Target, ribonuclease P protein component 1 from Archaea (possibly a single domain of it): MNPYLTDVIGTSVKIIKHSDSTIVGLEGRVVDERKNILTIETTRGERIVPKTSGILLIGDQEVILERMRLRPEDKMKKTRRKGRR

Starting binder, a 117-residue nanobody (VHH): QVQLQESGGGLVQAGGSLRLSCKASGIILRLYTTTWYRQAPGKERELVALIYPDDDTDTVDSVKGRFTISRDNVQNTVYLEMNNLKPEDTAVYYCNAYNTDTGESYWGQGTQVTVSS

Co-folded model of the target and the binder:
Amino acid sequence: MNPYLTDVIGTSVKIIKHSDSTIVGLEGRVVDERKNILTIETTRGERIVPKTSGILLIGDQEVILERMRLRPEDKMKKTRRKGRR
Amino acid sequence: QVQLQESGGGLVQAGGSLRLSCKASGIILRLYTTTWYRQAPGKERELVALIYPDDDTDTVDSVKGRFTISRDNVQNTVYLEMNNLKPEDTAVYYCNAYNTDTGESYWGQGTQVTVSS
Repeated sequence: MNPYLTDVIGTSVKIIKHSDSTIVGLEGRVVDERKNILTIETTRGERIVPKTSGILLIGDQEVILERMRLRPEDKMKKTRRKGRR
Repeated sequence: QVQLQESGGGLVQAGGSLRLSCKASGIILRLYTTTWYRQAPGKERELVALIYPDDDTDTVDSVKGRFTISRDNVQNTVYLEMNNLKPEDTAVYYCNAYNTDTGESYWGQGTQVTVSS
């Protein structure tokens, strides 16, 4: 999958780097994704992670969190609201 | 030398308002993503709001409609306007500034907000 082009809802992820040290090592399943925010379900409950300041691991793929906010689907959602699907 | 200093916290009654400030020196906040976090005793630090260099903003659902983040580029300061405060908003509030291009990250030392009922 390409996490910069599609949402990552339902994937298992790990925060491997972040300026908020309290979420480094956070591991769980993505249950919601917005332009600027991921919600991750962990064994300790849901955590809201900003798409900034860090790196997300999906499988073997390292993903830059801030680059996830410029995904084409957000652009497609705006275009699609005009008359498709 | 880079410094972020939070201010504007204090004791306020429920329903009241505060404006927090995160003033920077040594960096230009317009070039950074600035994020407000908060942490109450015995709880995990949580995201509150963020503002990006392109002026895009977001807030978590628990404070949506009550808190507003903004940036004053002349004063080199990011604000958190907090309205209709509730006792559950009681926490130390921290700001962070992050630059995606350089990987630089800076934290303030926090400001206490206490909301009494």

The site on the target took in strand residues Arg34, Ile37, Arg47 and Pro50, loops bearing Ser19, Asp20, Lys35, Asn36, Thr52, Ser53, Arg69 and Arg71, and the helical Glu66. The starting nanobody met this largely basic surface with both its CDRs and its framework. Numbering is sequential along each chain and follows no antibody scheme.

All structures and binding changes here came from computer prediction, and none was measured in the lab. Each round made substitutions in the best design so far, called the parent.

Round 1 made T33N in CDR1, and the resulting binder was predicted to bind the target far more avidly than the starting design. Thr33 had only rested against the target's Thr52. Asn33 kept that contact and added a hydrogen bond to the same residue's backbone, which may explain the gain, although neighboring contacts shifted too. T33N was carried forward.

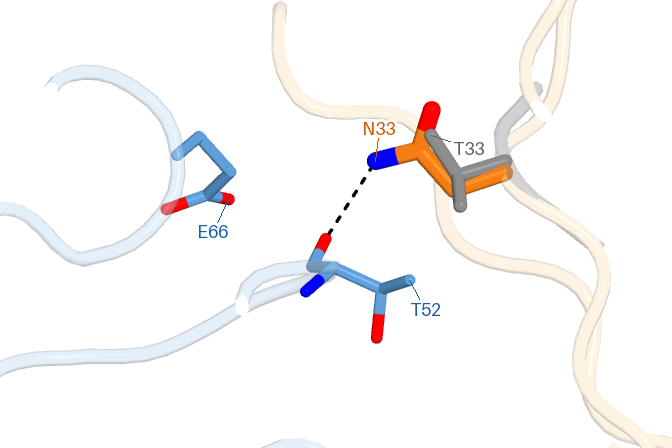
T33N near the target's Thr52 and Glu66, with the old side chain gray, the new one orange and target residues blue. The close-ups each come from a single predicted structure, whose polar contacts are dashed; only those that persist from model to model count as bonds in the text.

Round 2 combined Y52D/Y98G, in CDR2 and CDR3, which made a better binder than the parent in the model. Tyr52 had lain against the target's Asn36, Thr52 and Arg69, hydrogen bonding to the arginine. Asp52 formed salt bridges with both Lys35 and Arg69 and a hydrogen bond with Asn36, while Gly98 gave up the tyrosine's packing on the target's Ser19 and Ser53. A carboxylate between two basic side chains is chemically attractive, but neither substitution was tested alone, so the credit belongs to the pair. Both entered the parent.

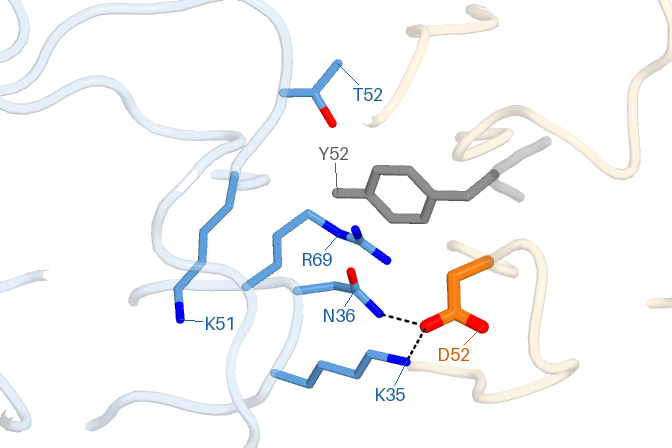
Y52D with the target's Lys35, Asn36, Lys51, Thr52 and Arg69.

In round 3, with T35N/S105R in CDR1 and CDR3, the predicted complex was much weaker. Thr35 had only grazed the target's Pro50, and Ser105 its Ser19 and Ser53. The variant could not be placed on the target with confidence, leaving no new contacts to interpret and no way to apportion the loss. The pair was dropped.

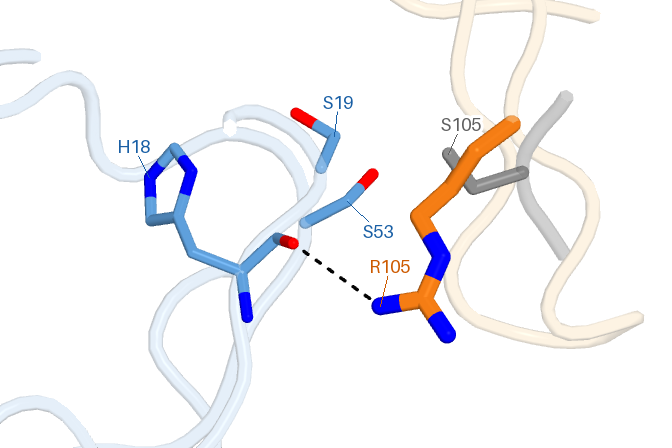
S105R with the target's His18, Ser19 and Ser53.

Round 4 tried D54P in CDR2, and this binder was expected to bind far less avidly than the parent. Asp54 had formed a salt bridge with the target's Lys35, whereas Pro54 made no lasting contact, and the binder's Asp52 lost its own bridge to that lysine. Proline removes the charge and restricts the backbone, and either effect could have unsettled the acidic loop. Asp54 stayed.

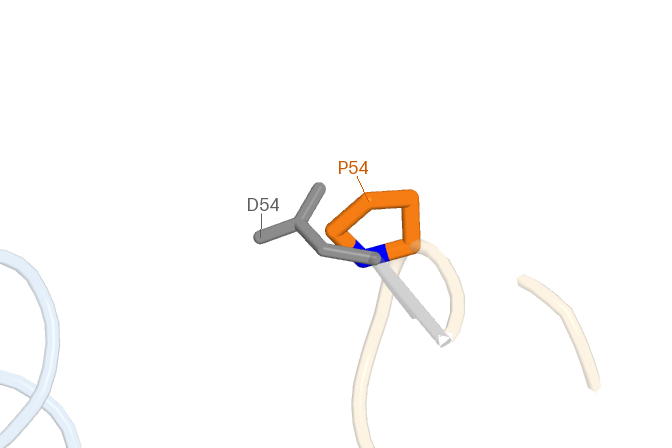
D54P, with the old binder laid onto the new pose and no target residue near enough to draw.

Round 5 introduced N33Y, which made a much poorer binder by prediction. In the parent, Asn33 hydrogen bonded to the target's Asn36 and Thr52. With tyrosine there, no reliable binding pose emerged. The ring may have been too large for the space, and the substitution was discarded.

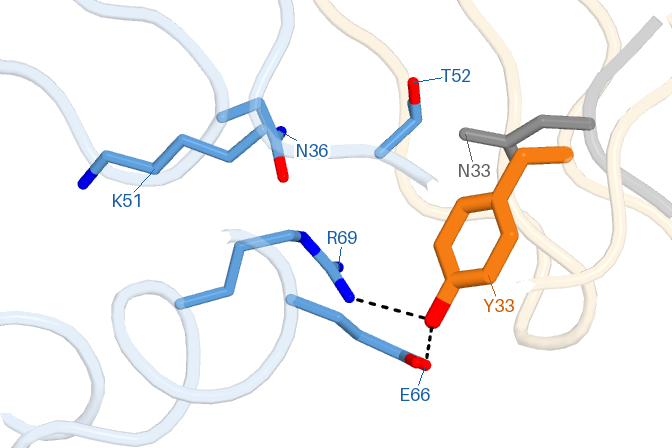
N33Y with the target's Asn36, Lys51, Thr52, Glu66 and Arg69.

When round 6 brought L50F into CDR2, the modelled complex weakened sharply. Leu50 had packed against the target's Asn36, and Phe50 reached Thr52 and Arg69 as well. However, the binder's Asp52 lost its salt bridge to Lys35, and both it and Asn33 lost hydrogen bonds to Asn36. The extra bulk apparently came at the expense of the surrounding polar contacts, and Leu50 was retained.

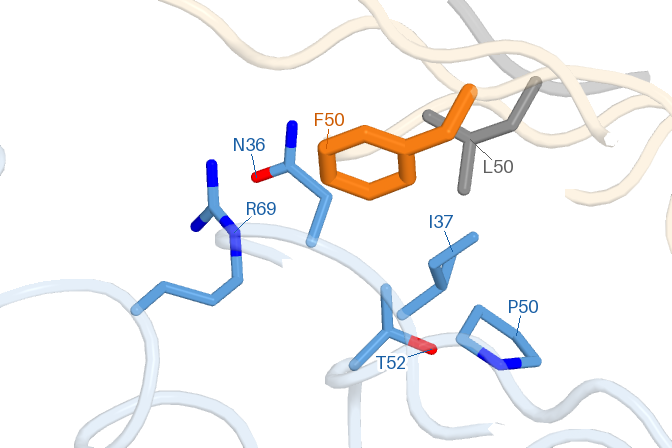
L50F with the target's Asn36, Ile37, Pro50, Thr52 and Arg69.

Round 7 made N33I, giving a binder predicted to bind more avidly than the parent. Ile33 exchanged the asparagine's hydrogen bonds to the target's Asn36 and Thr52 for packing against Arg69. Hydrogen bonding was therefore not essential here. A medium-sized side chain with suitable reach seemed to matter more, and arginine offers a nonpolar stem to lean on. The parent now carried Ile33, Asp52 and Gly98.

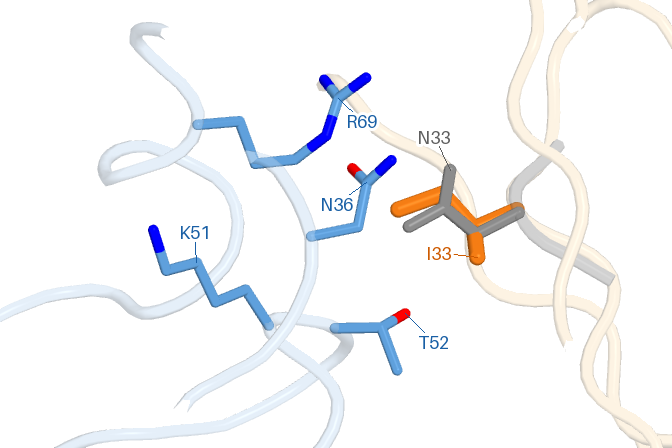
N33I with the target's Asn36, Lys51, Thr52 and Arg69.

Round 8 tested D52E, which the model rated a far poorer binder. Glu52 preserved the aspartate's salt bridges to the target's Lys35 and Arg69 and its hydrogen bond to Asn36. Elsewhere, the binder's Asp56 stopped packing on Lys35, Thr100 left Arg69, and Gly103 lost a backbone hydrogen bond to Glu66. One extra methylene may have nudged the partners out of register, so the same charge was not enough. Asp52 was kept.

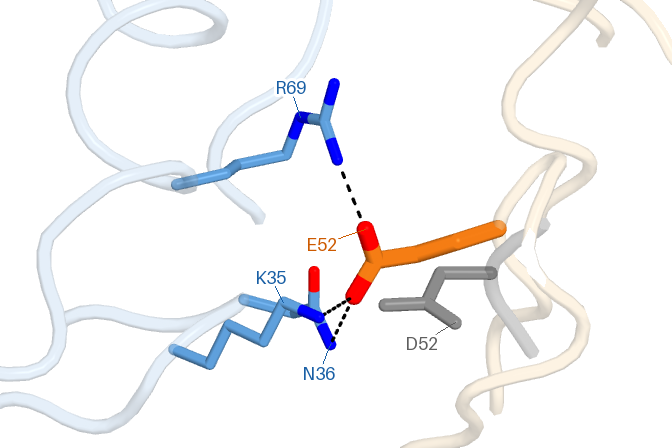
D52E with the target's Lys35, Asn36 and Arg69.

With D56E, the CDR2 substitution of round 9, the computed complex was essentially no different in strength. Asp56 had packed on the target's Lys35 and formed salt bridges with Lys35 and Arg71, while Glu56 kept only the packing. Those bridges seemingly contributed little, as is common for charge pairs exposed to water. The parent was unchanged.

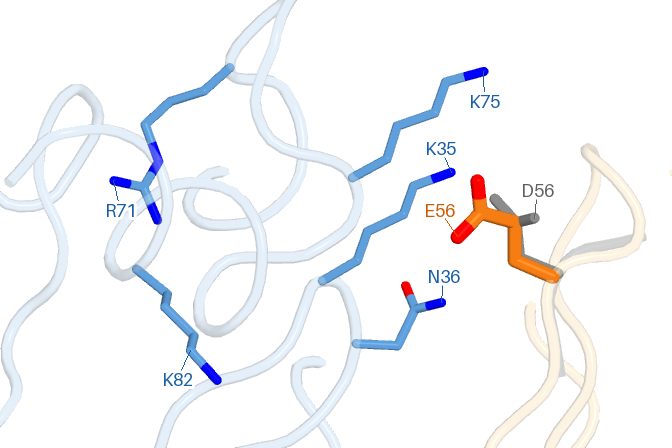
D56E with the target's Lys35, Asn36, Arg71, Lys75 and Lys82.

Round 10 made D54E, and the binder was expected to bind about as avidly as the parent. Glu54 held the aspartate's salt bridge to the target's Lys35 and added another to Arg69, without apparent benefit. Since both acids served and proline did not, this position may need a negative charge or an unconstrained backbone more than an exact length. D54E was not adopted.

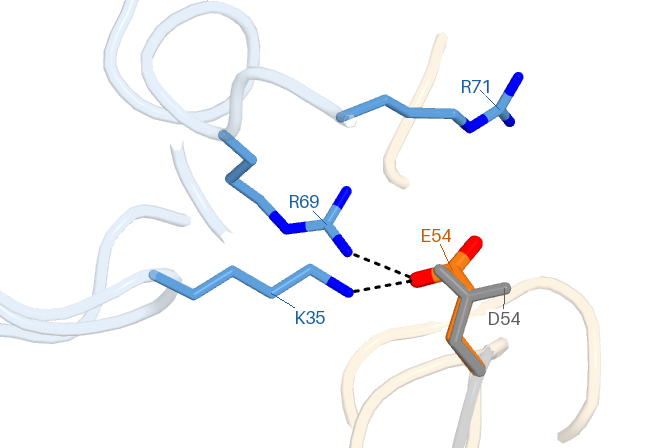
D54E with the target's Lys35, Arg69 and Arg71.

Round 11 paired T35I/D52R, making a much poorer binder in the prediction. Thr35 had scarcely reached the target's Pro50, but Asp52 had engaged Lys35, Asn36 and Arg69. The model found no dependable pose for the variant. Placing an arginine beside two basic residues was a plausible cause, though this round could not separate the two substitutions. Neither was kept.

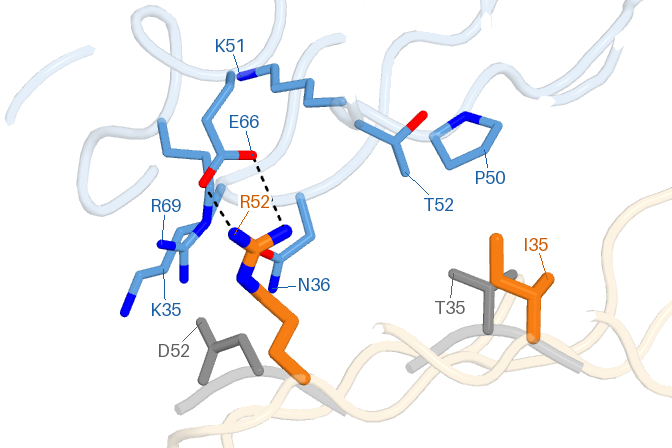
T35I/D52R with the target's Lys35, Asn36, Pro50, Lys51, Thr52, Glu66 and Arg69.

When S105E was introduced in round 12, the predicted complex became far weaker. Ser105 had only brushed the target's Ser19 and Ser53, whereas Glu105 packed on Ser19 and hydrogen bonded to it. Meanwhile, the binder's Gly103 lost its backbone hydrogen bond to Glu66, and its Lys64 came close to the like-charged Arg34 of the target. The longer, charged side chain may have shifted the binder's seating. Ser105 remained.

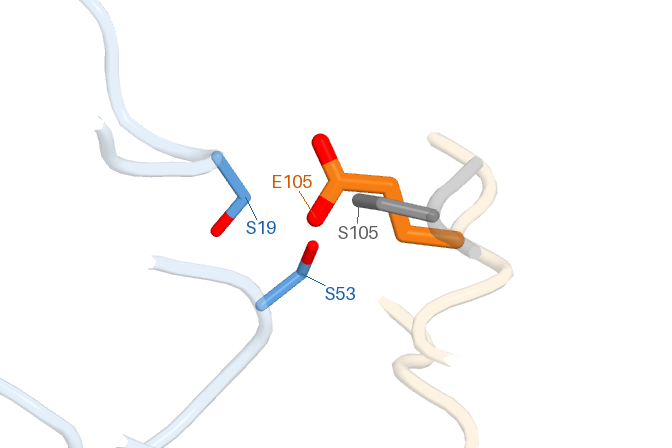
S105E with the target's Ser19 and Ser53.

Round 13 combined I33Y/E104N, in CDR1 and CDR3, and this binder was predicted to bind much less avidly than the parent. Tyr33 packed on the target's Arg69, as Ile33 had, and added a hydrogen bond to it. Asn104 lost the glutamate's faint contact with Ser53. In CDR2, Asp52 let go of the target's Asn36, and Asp54 of Lys35. Crowding by tyrosine would agree with round 5, but a contribution from E104N could not be excluded. Both were discarded.

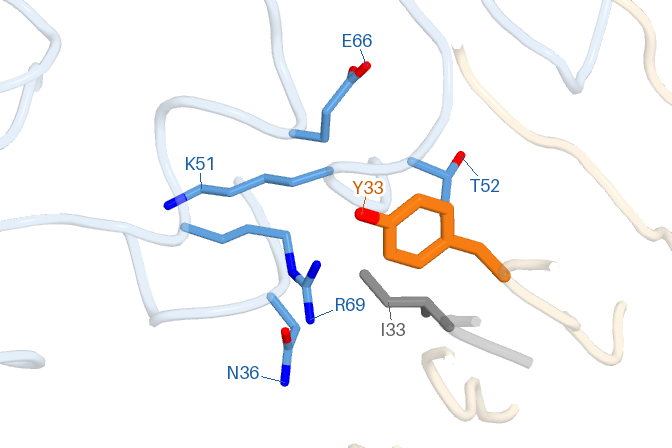
I33Y with the target's Asn36, Lys51, Thr52, Glu66 and Arg69.

Round 14 tried L50V, which gave a roughly equivalent binder in the model. Val50 packed on the target's Asn36 just as leucine had, and the binder's Ile33 gained contact with Thr52, and Thr35 and Tyr37 with Pro50. Together with L50F, this suggested a position that tolerates a smaller aliphatic side chain but not an aromatic ring. The parent kept Leu50.

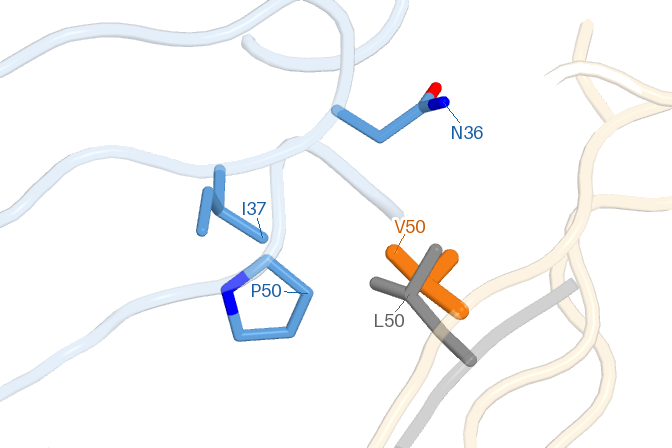
L50V with the target's Asn36, Ile37 and Pro50.

In round 15, N96T in CDR3 left the predicted strength of the complex much as it was. Asn96 had been at the very edge of contact with the target's Ser19, and Thr96 made no consistent contact at all. There was apparently little to lose, and the substitution was not taken up.

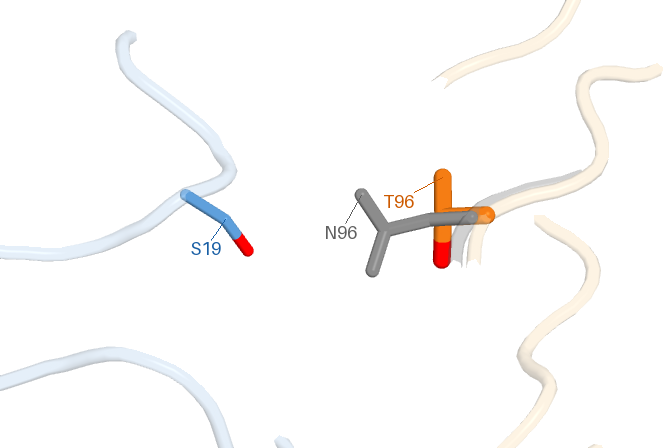
N96T with the target's Ser19.

Round 16 made S105T, and the binder was expected to bind about as avidly as the parent. Thr105 turned the serine's glancing contacts with the target's Ser19 and Ser53 into proper packing, to no clear advantage. Unlike glutamate, a small neutral residue seemed to fit without disturbing its surroundings. The parent stood.

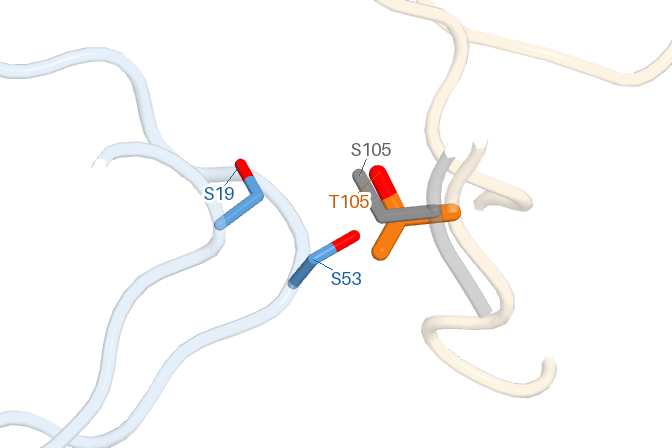
S105T with the target's Ser19 and Ser53.

Round 17 tested D52R alone, and it made a far poorer binder by prediction. Arg52 found a salt bridge with the target's Glu66 and a hydrogen bond to the Lys51 backbone, but it forfeited the aspartate's bonds to Lys35, Asn36 and Arg69 and sat against the positive charge of Arg69. The binder's Asp54 also lost its bridge to Lys35. Charge reversal with added length thus appeared sufficient to explain round 11, leaving the effect of T35I unknown. Asp52 stayed.

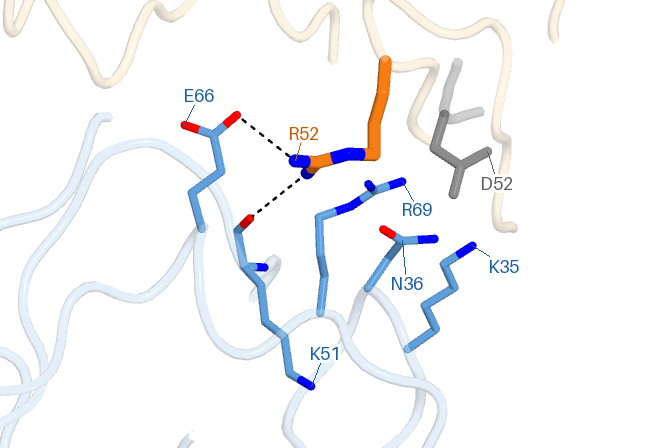
D52R with the target's Lys35, Asn36, Lys51, Glu66 and Arg69.

With N96V in round 18, the modelled complex was about as tight as the parent's. Val96, like the asparagine, only skimmed the target's Ser19. Polar and nonpolar residues of similar size behaved alike here, suggesting a peripheral position. N96V was not carried forward.

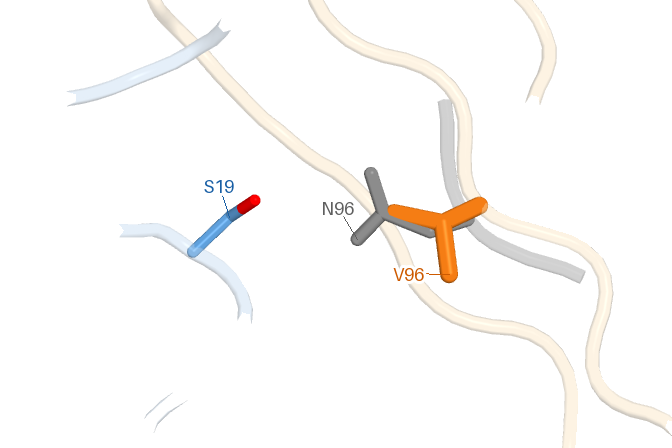
N96V with the target's Ser19.

The best design overall came from round 7 and differed from the start by T33I/Y52D/Y98G. It was predicted to bind far better than the starting nanobody, and its interface was modelled with confidence.

Final sequence: QVQLQESGGGLVQAGGSLRLSCKASGIILRLYITTWYRQAPGKERELVALIDPDDDTDTVDSVKGRFTISRDNVQNTVYLEMNNLKPEDTAVYYCNAGNTDTGESYWGQGTQVTVSS

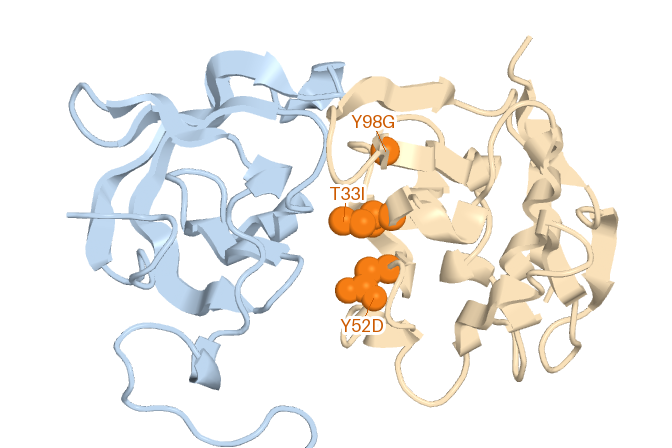
The final complex, with the target pale blue, the binder pale orange and side chains that differ from the start as orange spheres.

The predictions favored an acidic CDR2 facing the target's Lys35, Asn36 and Arg69. Binder position 52 did best as aspartate, with both a longer acid and arginine faring badly. Position 54 accepted either acid, as did position 56. Beside them, the model preferred isoleucine at 33, packing on Arg69, and leucine or valine at 50, against Asn36. Position 105 suited serine or threonine, position 96 was indifferent among the residues tried, and Gly98 was supported only in company with Asp52.

The rest of the modelled interface rested on residues that were never varied. The binder's Glu44 paired with the target's Arg44 and Arg47, and its Arg45 with Asp20. Its Tyr37 and Trp107 packed around the target's Ser19 and Asp20, Leu47 lay on Pro50, and the Gly103 backbone bonded to Ser53 and Glu66.

The predictions argued against aromatic rings at binder positions 33 and 50, extra length or positive charge at 52, proline at 54 and glutamate at 105. Added contacts were generally unhelpful when they displaced existing ones, especially those between CDR2 and the target's Lys35 and Asn36.